# Mutating a minibinder against a NirD/YgiW/YdeI family protein

The target is a NirD/YgiW/YdeI family stress tolerance protein from Alphaproteobacteria.

Target sequence: MTRLALFAAVSVLATSALAYELTTVDQLQPYEQAALKGTVERVTDDDTFVFRDSTGTIRVYIGPHRMPVSVGEVITVKGQLDDDLPREIYADQLVLPDGQVVEVGGPYE

Starting binder sequence: QSEEERRIRRFLRVFRRQLERLDKLKLSPDLDRLKRRVIRRIYEAIRALEAFEYNEVKIPTHVYKYRKLIRRMEKAARQ

Predicted complex (target, then binder):
Amino acid sequence: MTRLALFAAVSVLATSALAYELTTVDQLQPYEQAALKGTVERVTDDDTFVFRDSTGTIRVYIGPHRMPVSVGEVITVKGQLDDDLPREIYADQLVLPDGQVVEVGGPYE
Amino acid sequence: QSEEERRIRRFLRVFRRQLERLDKLKLSPDLDRLKRRVIRRIYEAIRALEAFEYNEVKIPTHVYKYRKLIRRMEKAARQ
């Protein structure tokens, strides 16, 4: 009895973990599963790029993958921001201009 | 019923493997402080999972973040 209400409440709310909410760089909050549409401004590392939309820029980490995007491409980034500085999105998927979905990041092992 | 419990057990396995990777590392004093902080945060995540008192977006984000930090510490340990 004592844990049932807590368990049930967590279980019901867990369904939102699979949805990515459309947002902007300036409105993005930590630990929200988010989708952002914008442009690849700069590739800063083999696993990181700078992403720009109309509201600002943010770094995007893709994990141990070949960089699947190039400067100038308009993409959608799906992932989560953490609460550390500098601000960085931990990306799960990138949607390319042709609509192709590229899985990035990786399994949680 | 048990779907949440299976997911919790999966995350617990991942965090415990991350602790094992961290335990093997011999690092400089500055990186050792980072290692100890990451270990402490992983234990906090484990306790939250065991208590069924966790944020469902924060946990997978932390798995991803600590994987990144551990890989960087491992690279540093080889130098």

Nothing here is measured experimentally: all structures and binding effects are computational predictions.

1. The starting binder is our first reference. Its Phe11, in helix 1, rests against target Tyr108. Does F11H cost us anything in binding? Yes, a great deal of predicted binding is lost. The variant cannot be placed reliably on the target, which suggests that a smaller, more polar ring is a poor substitute for phenylalanine's hydrophobic one.

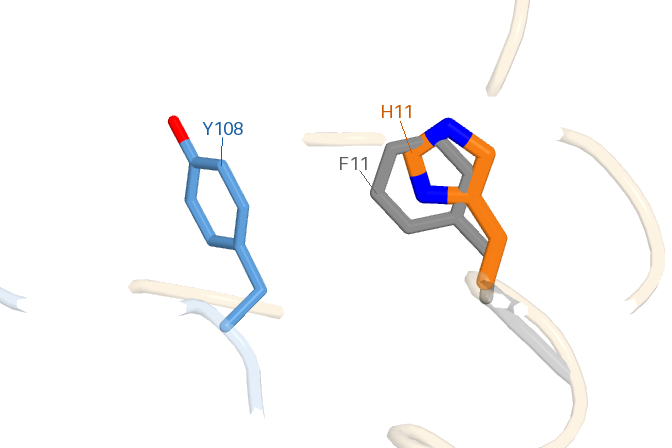
F11H beside target Tyr108, with the old side chain gray, the new one orange and the target blue. Throughout, dashed lines are the polar contacts of just the one model drawn; the discussion ignores those that don't recur across predictions.

2. Binder Lys68, in helix 3, lies against target Tyr61 and Tyr90, hydrogen bonds to Tyr90 and forms a salt bridge with Glu88. Is the binder worse after K68L? Yes, it is predicted to bind far worse, and no dependable complex emerges. Leucine offers hydrocarbon for the rings, but probably cannot make up for losing the charged tip.

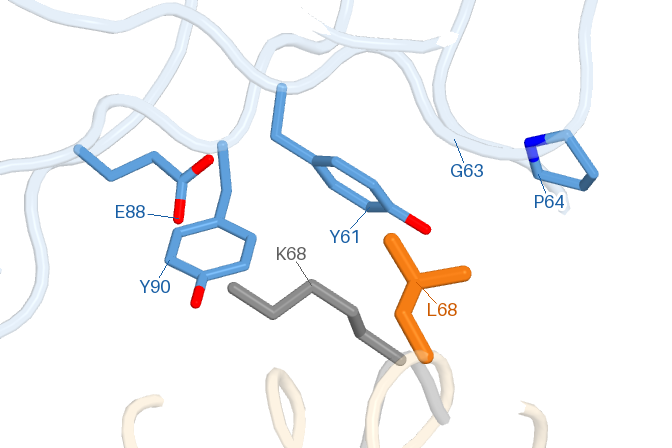
K68L among target Tyr61, Pro64, Glu88 and Tyr90.

3. Binder Ala51, in helix 2, has no consistent contact with the target. Will the target be bound less tightly after A51L? No, about equally tightly in the prediction, and the reference stands. Leucine likewise finds no partner, although target Tyr108 gains contact with binder Tyr64 and loses it with Val14. The extra bulk is probably tolerated because it sits outside the interface.

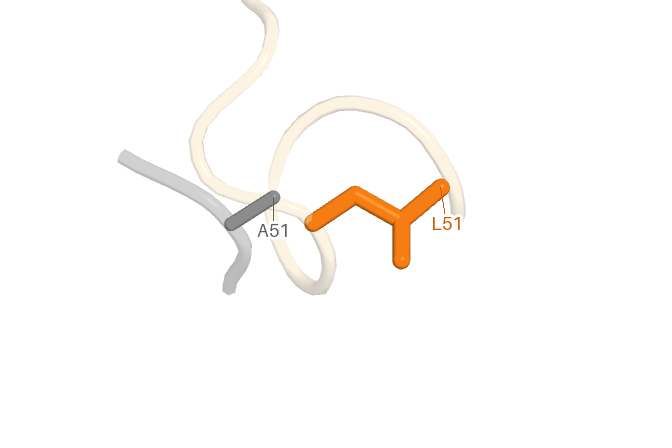
A51L, with no target residue near enough to show.

4. Binder Glu53 sits in a loop, without a regular partner on the target. How does E53R compare with the reference? It is predicted to underperform by a wide margin, with no well-defined binding arrangement. The contacts do not explain this, though reversing a charge might disturb the binder itself.

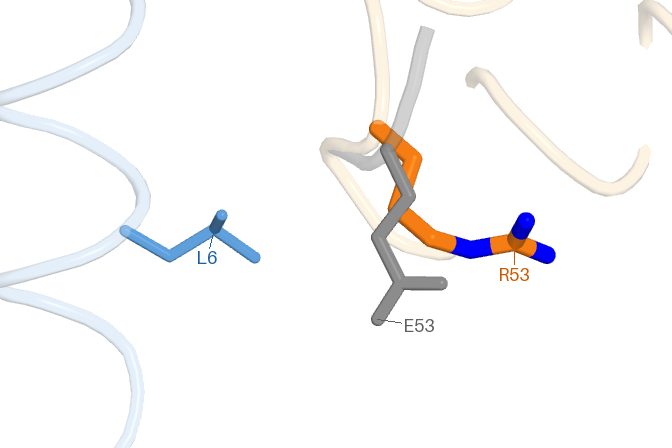
E53R with target Leu6.

5. Return to binder Lys68, which engages target Tyr61, Glu88 and Tyr90. In which direction does K68Q push predicted binding? Steeply downward, leaving the binder's placement uncertain. Glutamine can hydrogen bond but, like leucine, is neutral, so the salt bridge to Glu88 looks important.

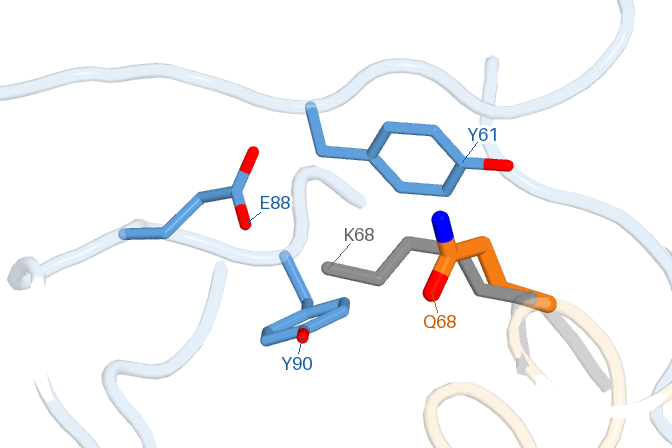
K68Q beside target Tyr61, Glu88 and Tyr90.

6. Consider again binder Phe11 and its contact with target Tyr108. Does F11K cost us any binding? Yes, the computed loss is large, and no reliable complex is found. Together with the histidine result, this suggests that the position needs hydrophobic bulk, whether to meet Tyr108 or to support the binder's fold.

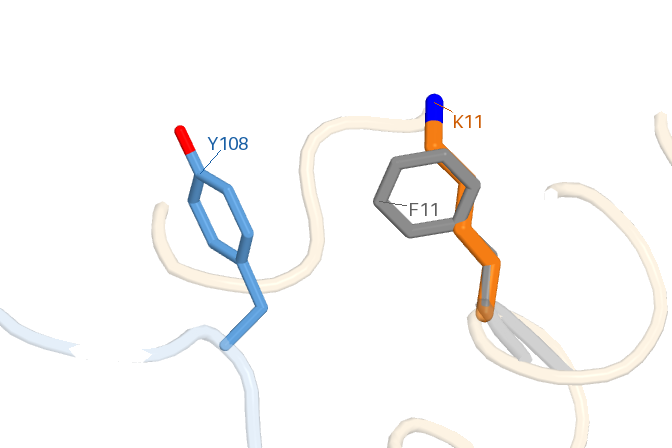
F11K next to target Tyr108.

7. Binder Arg67, in helix 3, touches target Gly106 and hydrogen bonds to the backbone of Pro107. Is the R67P variant a worse binder than the reference? Yes, far worse by prediction, and its position on the target is unresolved. Proline removes the side-chain hydrogen bond and, having no backbone NH, probably disrupts the helix that supplies most of the interface.

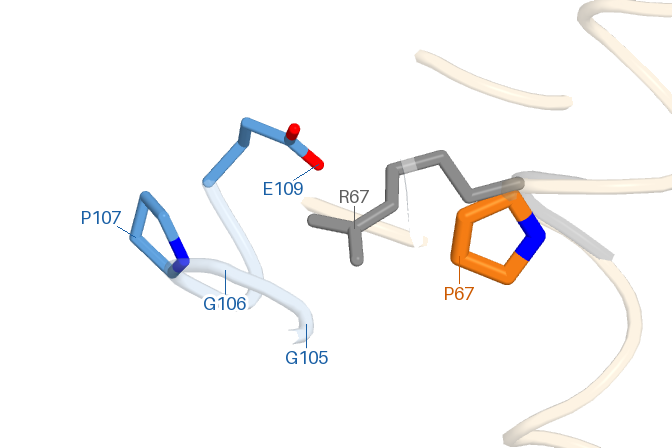
R67P near target Gly105, Gly106, Pro107 and Glu109.

8. Binder Thr61, in helix 3, sits against target Tyr31. Will the target be held less tightly after T61Y? Yes, much less tightly, the prediction indicates. There is no trustworthy arrangement from which to read new contacts, but a large ring may simply not fit where compact threonine does.

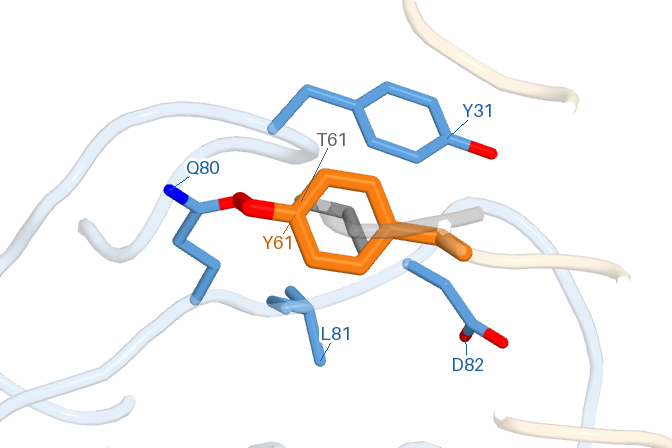
Binder mutation T61Y with target Tyr31, Gln80, Leu81 and Asp82.

9. Binder Arg10, in helix 1, makes no lasting target contact. Binder Tyr64, in helix 3, lies against target Tyr61, Tyr90, Ala91 and Gly105, and hydrogen bonds to the backbones of Tyr61 and Ala91. How does a variant with both R10N and Y64N compare? It is expected to outperform the reference, and replaces it. Asn10 remains out of contact, while Asn64 still touches target Tyr61 and Tyr90. Binder Thr61 now meets target Tyr90, and Lys68 adds packing against target Glu88. Binder Arg67 reaches target Pro64 but loses its hydrogen bond to Pro107. A smaller residue at 64 may let the helix settle better, though neither mutation can be credited alone.

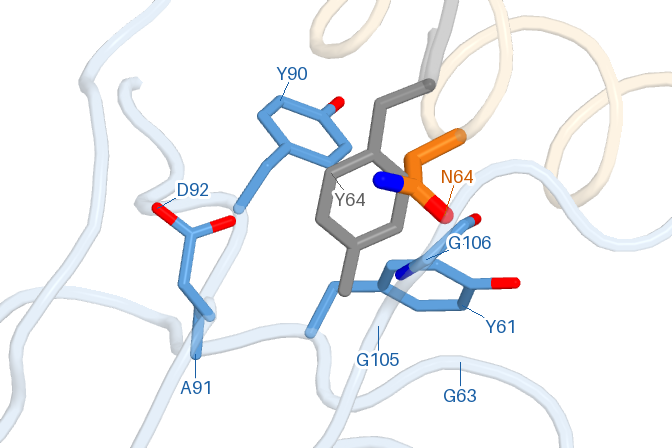
Y64N amid target Tyr61, Tyr90, Ala91 and Gly105.

10. Binder Val14, in helix 1, now only grazes target Pro107 and Glu109, while Lys58, in helix 3, leans on target Tyr31. In which direction do V14K and K58I together push predicted binding? Downward, so neither is kept. Lys14 brushes target Tyr108 and Glu109 without forming a salt bridge, and Ile58 still meets Tyr31. Binder Arg72 even gains a salt bridge to target Asp47 and a hydrogen bond to Thr48. These contacts neither explain the decline nor show which mutation causes it.

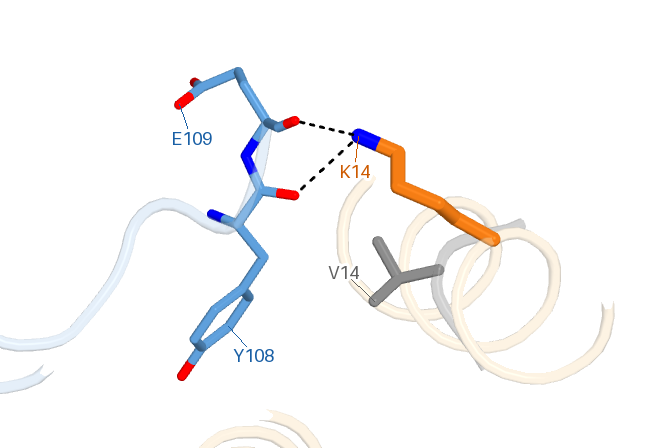
V14K near target Tyr108 and Glu109.

11. In the current reference, binder Arg67 touches target Pro64 and hydrogen bonds to the backbones of Gly106 and Tyr108. Does R67Y cost us anything? No, it gains predicted binding, and this variant becomes the reference. Tyr67 lies against target Pro64 and Tyr108, and binder Asn64 gains a hydrogen bond to Tyr108. Aromatic rings pack well against proline, which may outweigh the lost backbone bonds. Unlike the proline tried here earlier, tyrosine is also compatible with a helix.

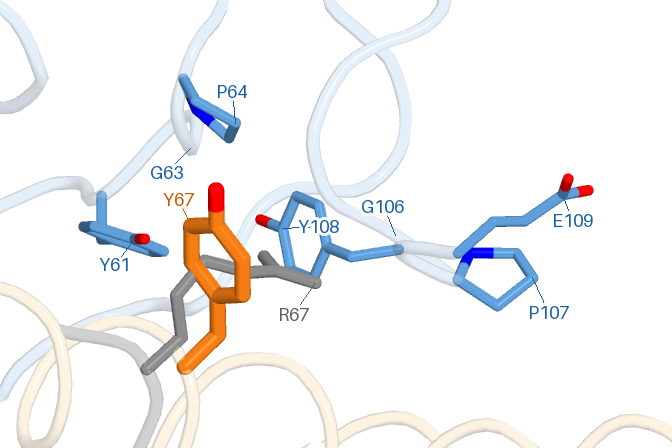
R67Y with target Pro64, Gly106, Pro107 and Tyr108.

12. Binder Lys65, in helix 3, forms salt bridges with target Asp82 and Asp84 and rests on Tyr90. Is the binder worse after K65R? Yes, it is predicted to bind worse, and lysine stays. Arginine preserves these interactions, but binder Asn64 loses contact with target Tyr61. The broader charged group may nudge the helix, so conserving charge need not conserve fit.

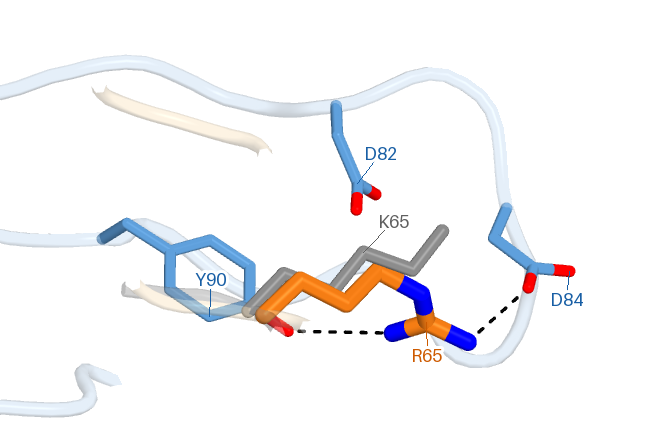
K65R beside target Asp82, Asp84 and Tyr90.

13. Binder Lys68 lies along target Tyr61, Glu88 and Tyr90, retaining its salt bridge and hydrogen bond. Will the target be bound less tightly after K68H? Yes, modelled binding is far weaker, with no convincing placement. Histidine is shorter and mostly uncharged at neutral pH. As with leucine and glutamine, the likely problem is losing a positive charge that reaches Glu88.

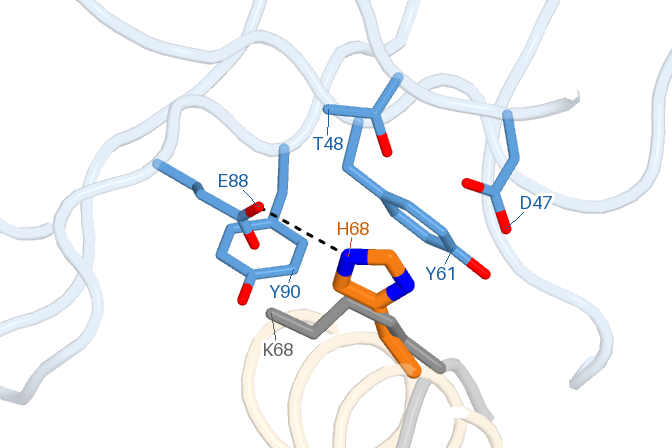
K68H among target Asp47, Thr48, Tyr61, Glu88 and Tyr90.

14. Binder Pro60, in helix 3, touches target Tyr108 in the starting design but has no persistent contact in the reference. How does P60K compare? It is predicted to outperform the reference by a large margin, and takes its place. Lys60 forms a salt bridge with target Asp92 and lies against Tyr108, while binder Val14 gains packing against target Glu109. Lysine probably suits this spot because its stem can cover a ring while its tip meets an acid. Removing proline may also steady the helix.

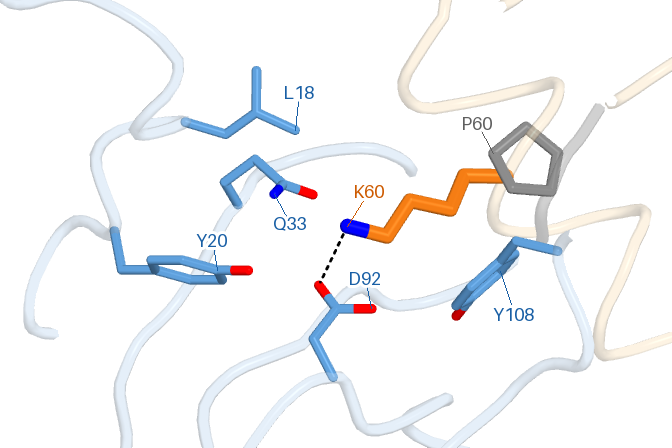
P60K with target Tyr20, Gln33, Asp92 and Tyr108.

15. Binder Arg72, in helix 3, now forms salt bridges with target Asp45 and Asp47. In which direction does R72E push predicted binding? Sharply downward, so arginine stays. Glu72 has no stable partner, probably because the aspartates repel it. Binder Val57 trades target Gln80 for Glu32, and Lys60 picks up Gln80. Binder Thr61 and Asn64 lose their respective contacts with target Tyr90 and Tyr61, suggesting that the disturbance spreads along the helix.

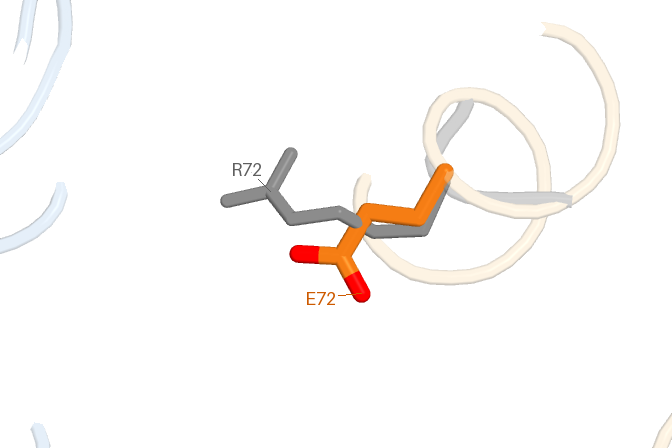
R72E, with no target residue close enough to draw.

16. Binder Val14 rests against target Tyr108 and Glu109, while Lys65 pairs with target Asp82 and Asp84 and touches Tyr90. Do V14M and K65R together cost us binding? Yes, the predicted loss is large. The binder shifts, Met14 makes no sustained contact, and Arg65 keeps Asp82 and Tyr90 but loses Asp84. Binder Lys60 leaves target Tyr108 and Asn64 leaves target Tyr61, although binder Tyr67 and Arg71 gain contact with target Tyr108 and Pro64, respectively. K65R is unfavorable alone in an earlier reference, and the longer methionine may add to the harm, but its share is not isolated.

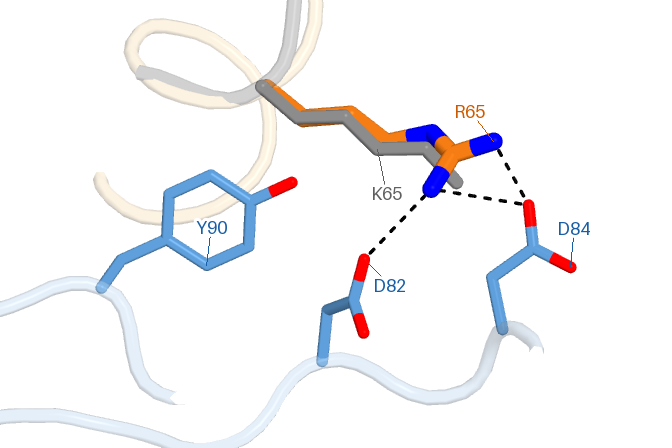
K65R in the double variant, with target Asp82, Asp84 and Tyr90.

The best design overall is variant 14, which carries R10N, P60K, Y64N and R67Y and is predicted to bind far better than the starting binder.

Final binder sequence: QSEEERRIRNFLRVFRRQLERLDKLKLSPDLDRLKRRVIRRIYEAIRALEAFEYNEVKIKTHVNKYYKLIRRMEKAARQ

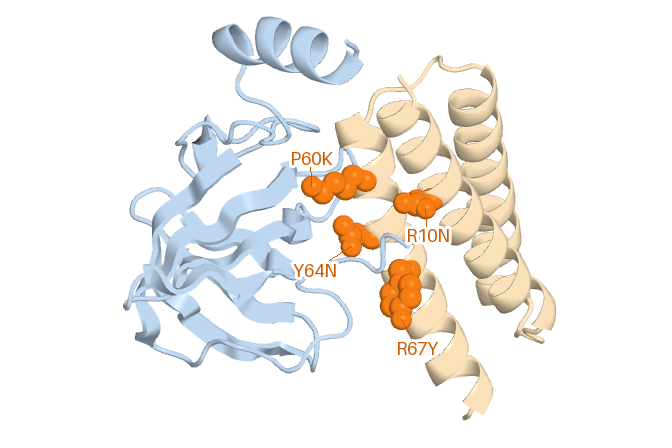
The whole final complex, with the target pale blue, the binder pale orange and the side chains that differ from the start as orange spheres.

Against this target, the predictions favor a binder whose helix 3 presents positive charges to acidic residues while packing against tyrosines. They support lysine at binder position 60 for target Asp92 and Tyr108, at 65 for Asp82 and Asp84, and at 68 for Glu88 and Tyr90, along with arginine at 72 for Asp45 and Asp47. Binder Arg37, Arg71 and Lys75 form further salt bridges in the final model, but are untested by mutation.

Among these charges, the predictions favor compact threonine at binder position 61 beside target Tyr31, and tyrosine at 67 against target Pro64. Asparagine at binder position 64 and valine at 14 also appear suitable, though the evidence comes from paired mutations. Binder Phe11 seems worth keeping, even though it is not among the final contacts.

The predictions argue against neutral residues at binder position 68, an acid at 72, proline at 67, a bulky ring at 61, arginine at 65 and polar residues at 11. They also disfavor reversing the charge of binder Glu53, so a residue without target contacts is not necessarily free to change.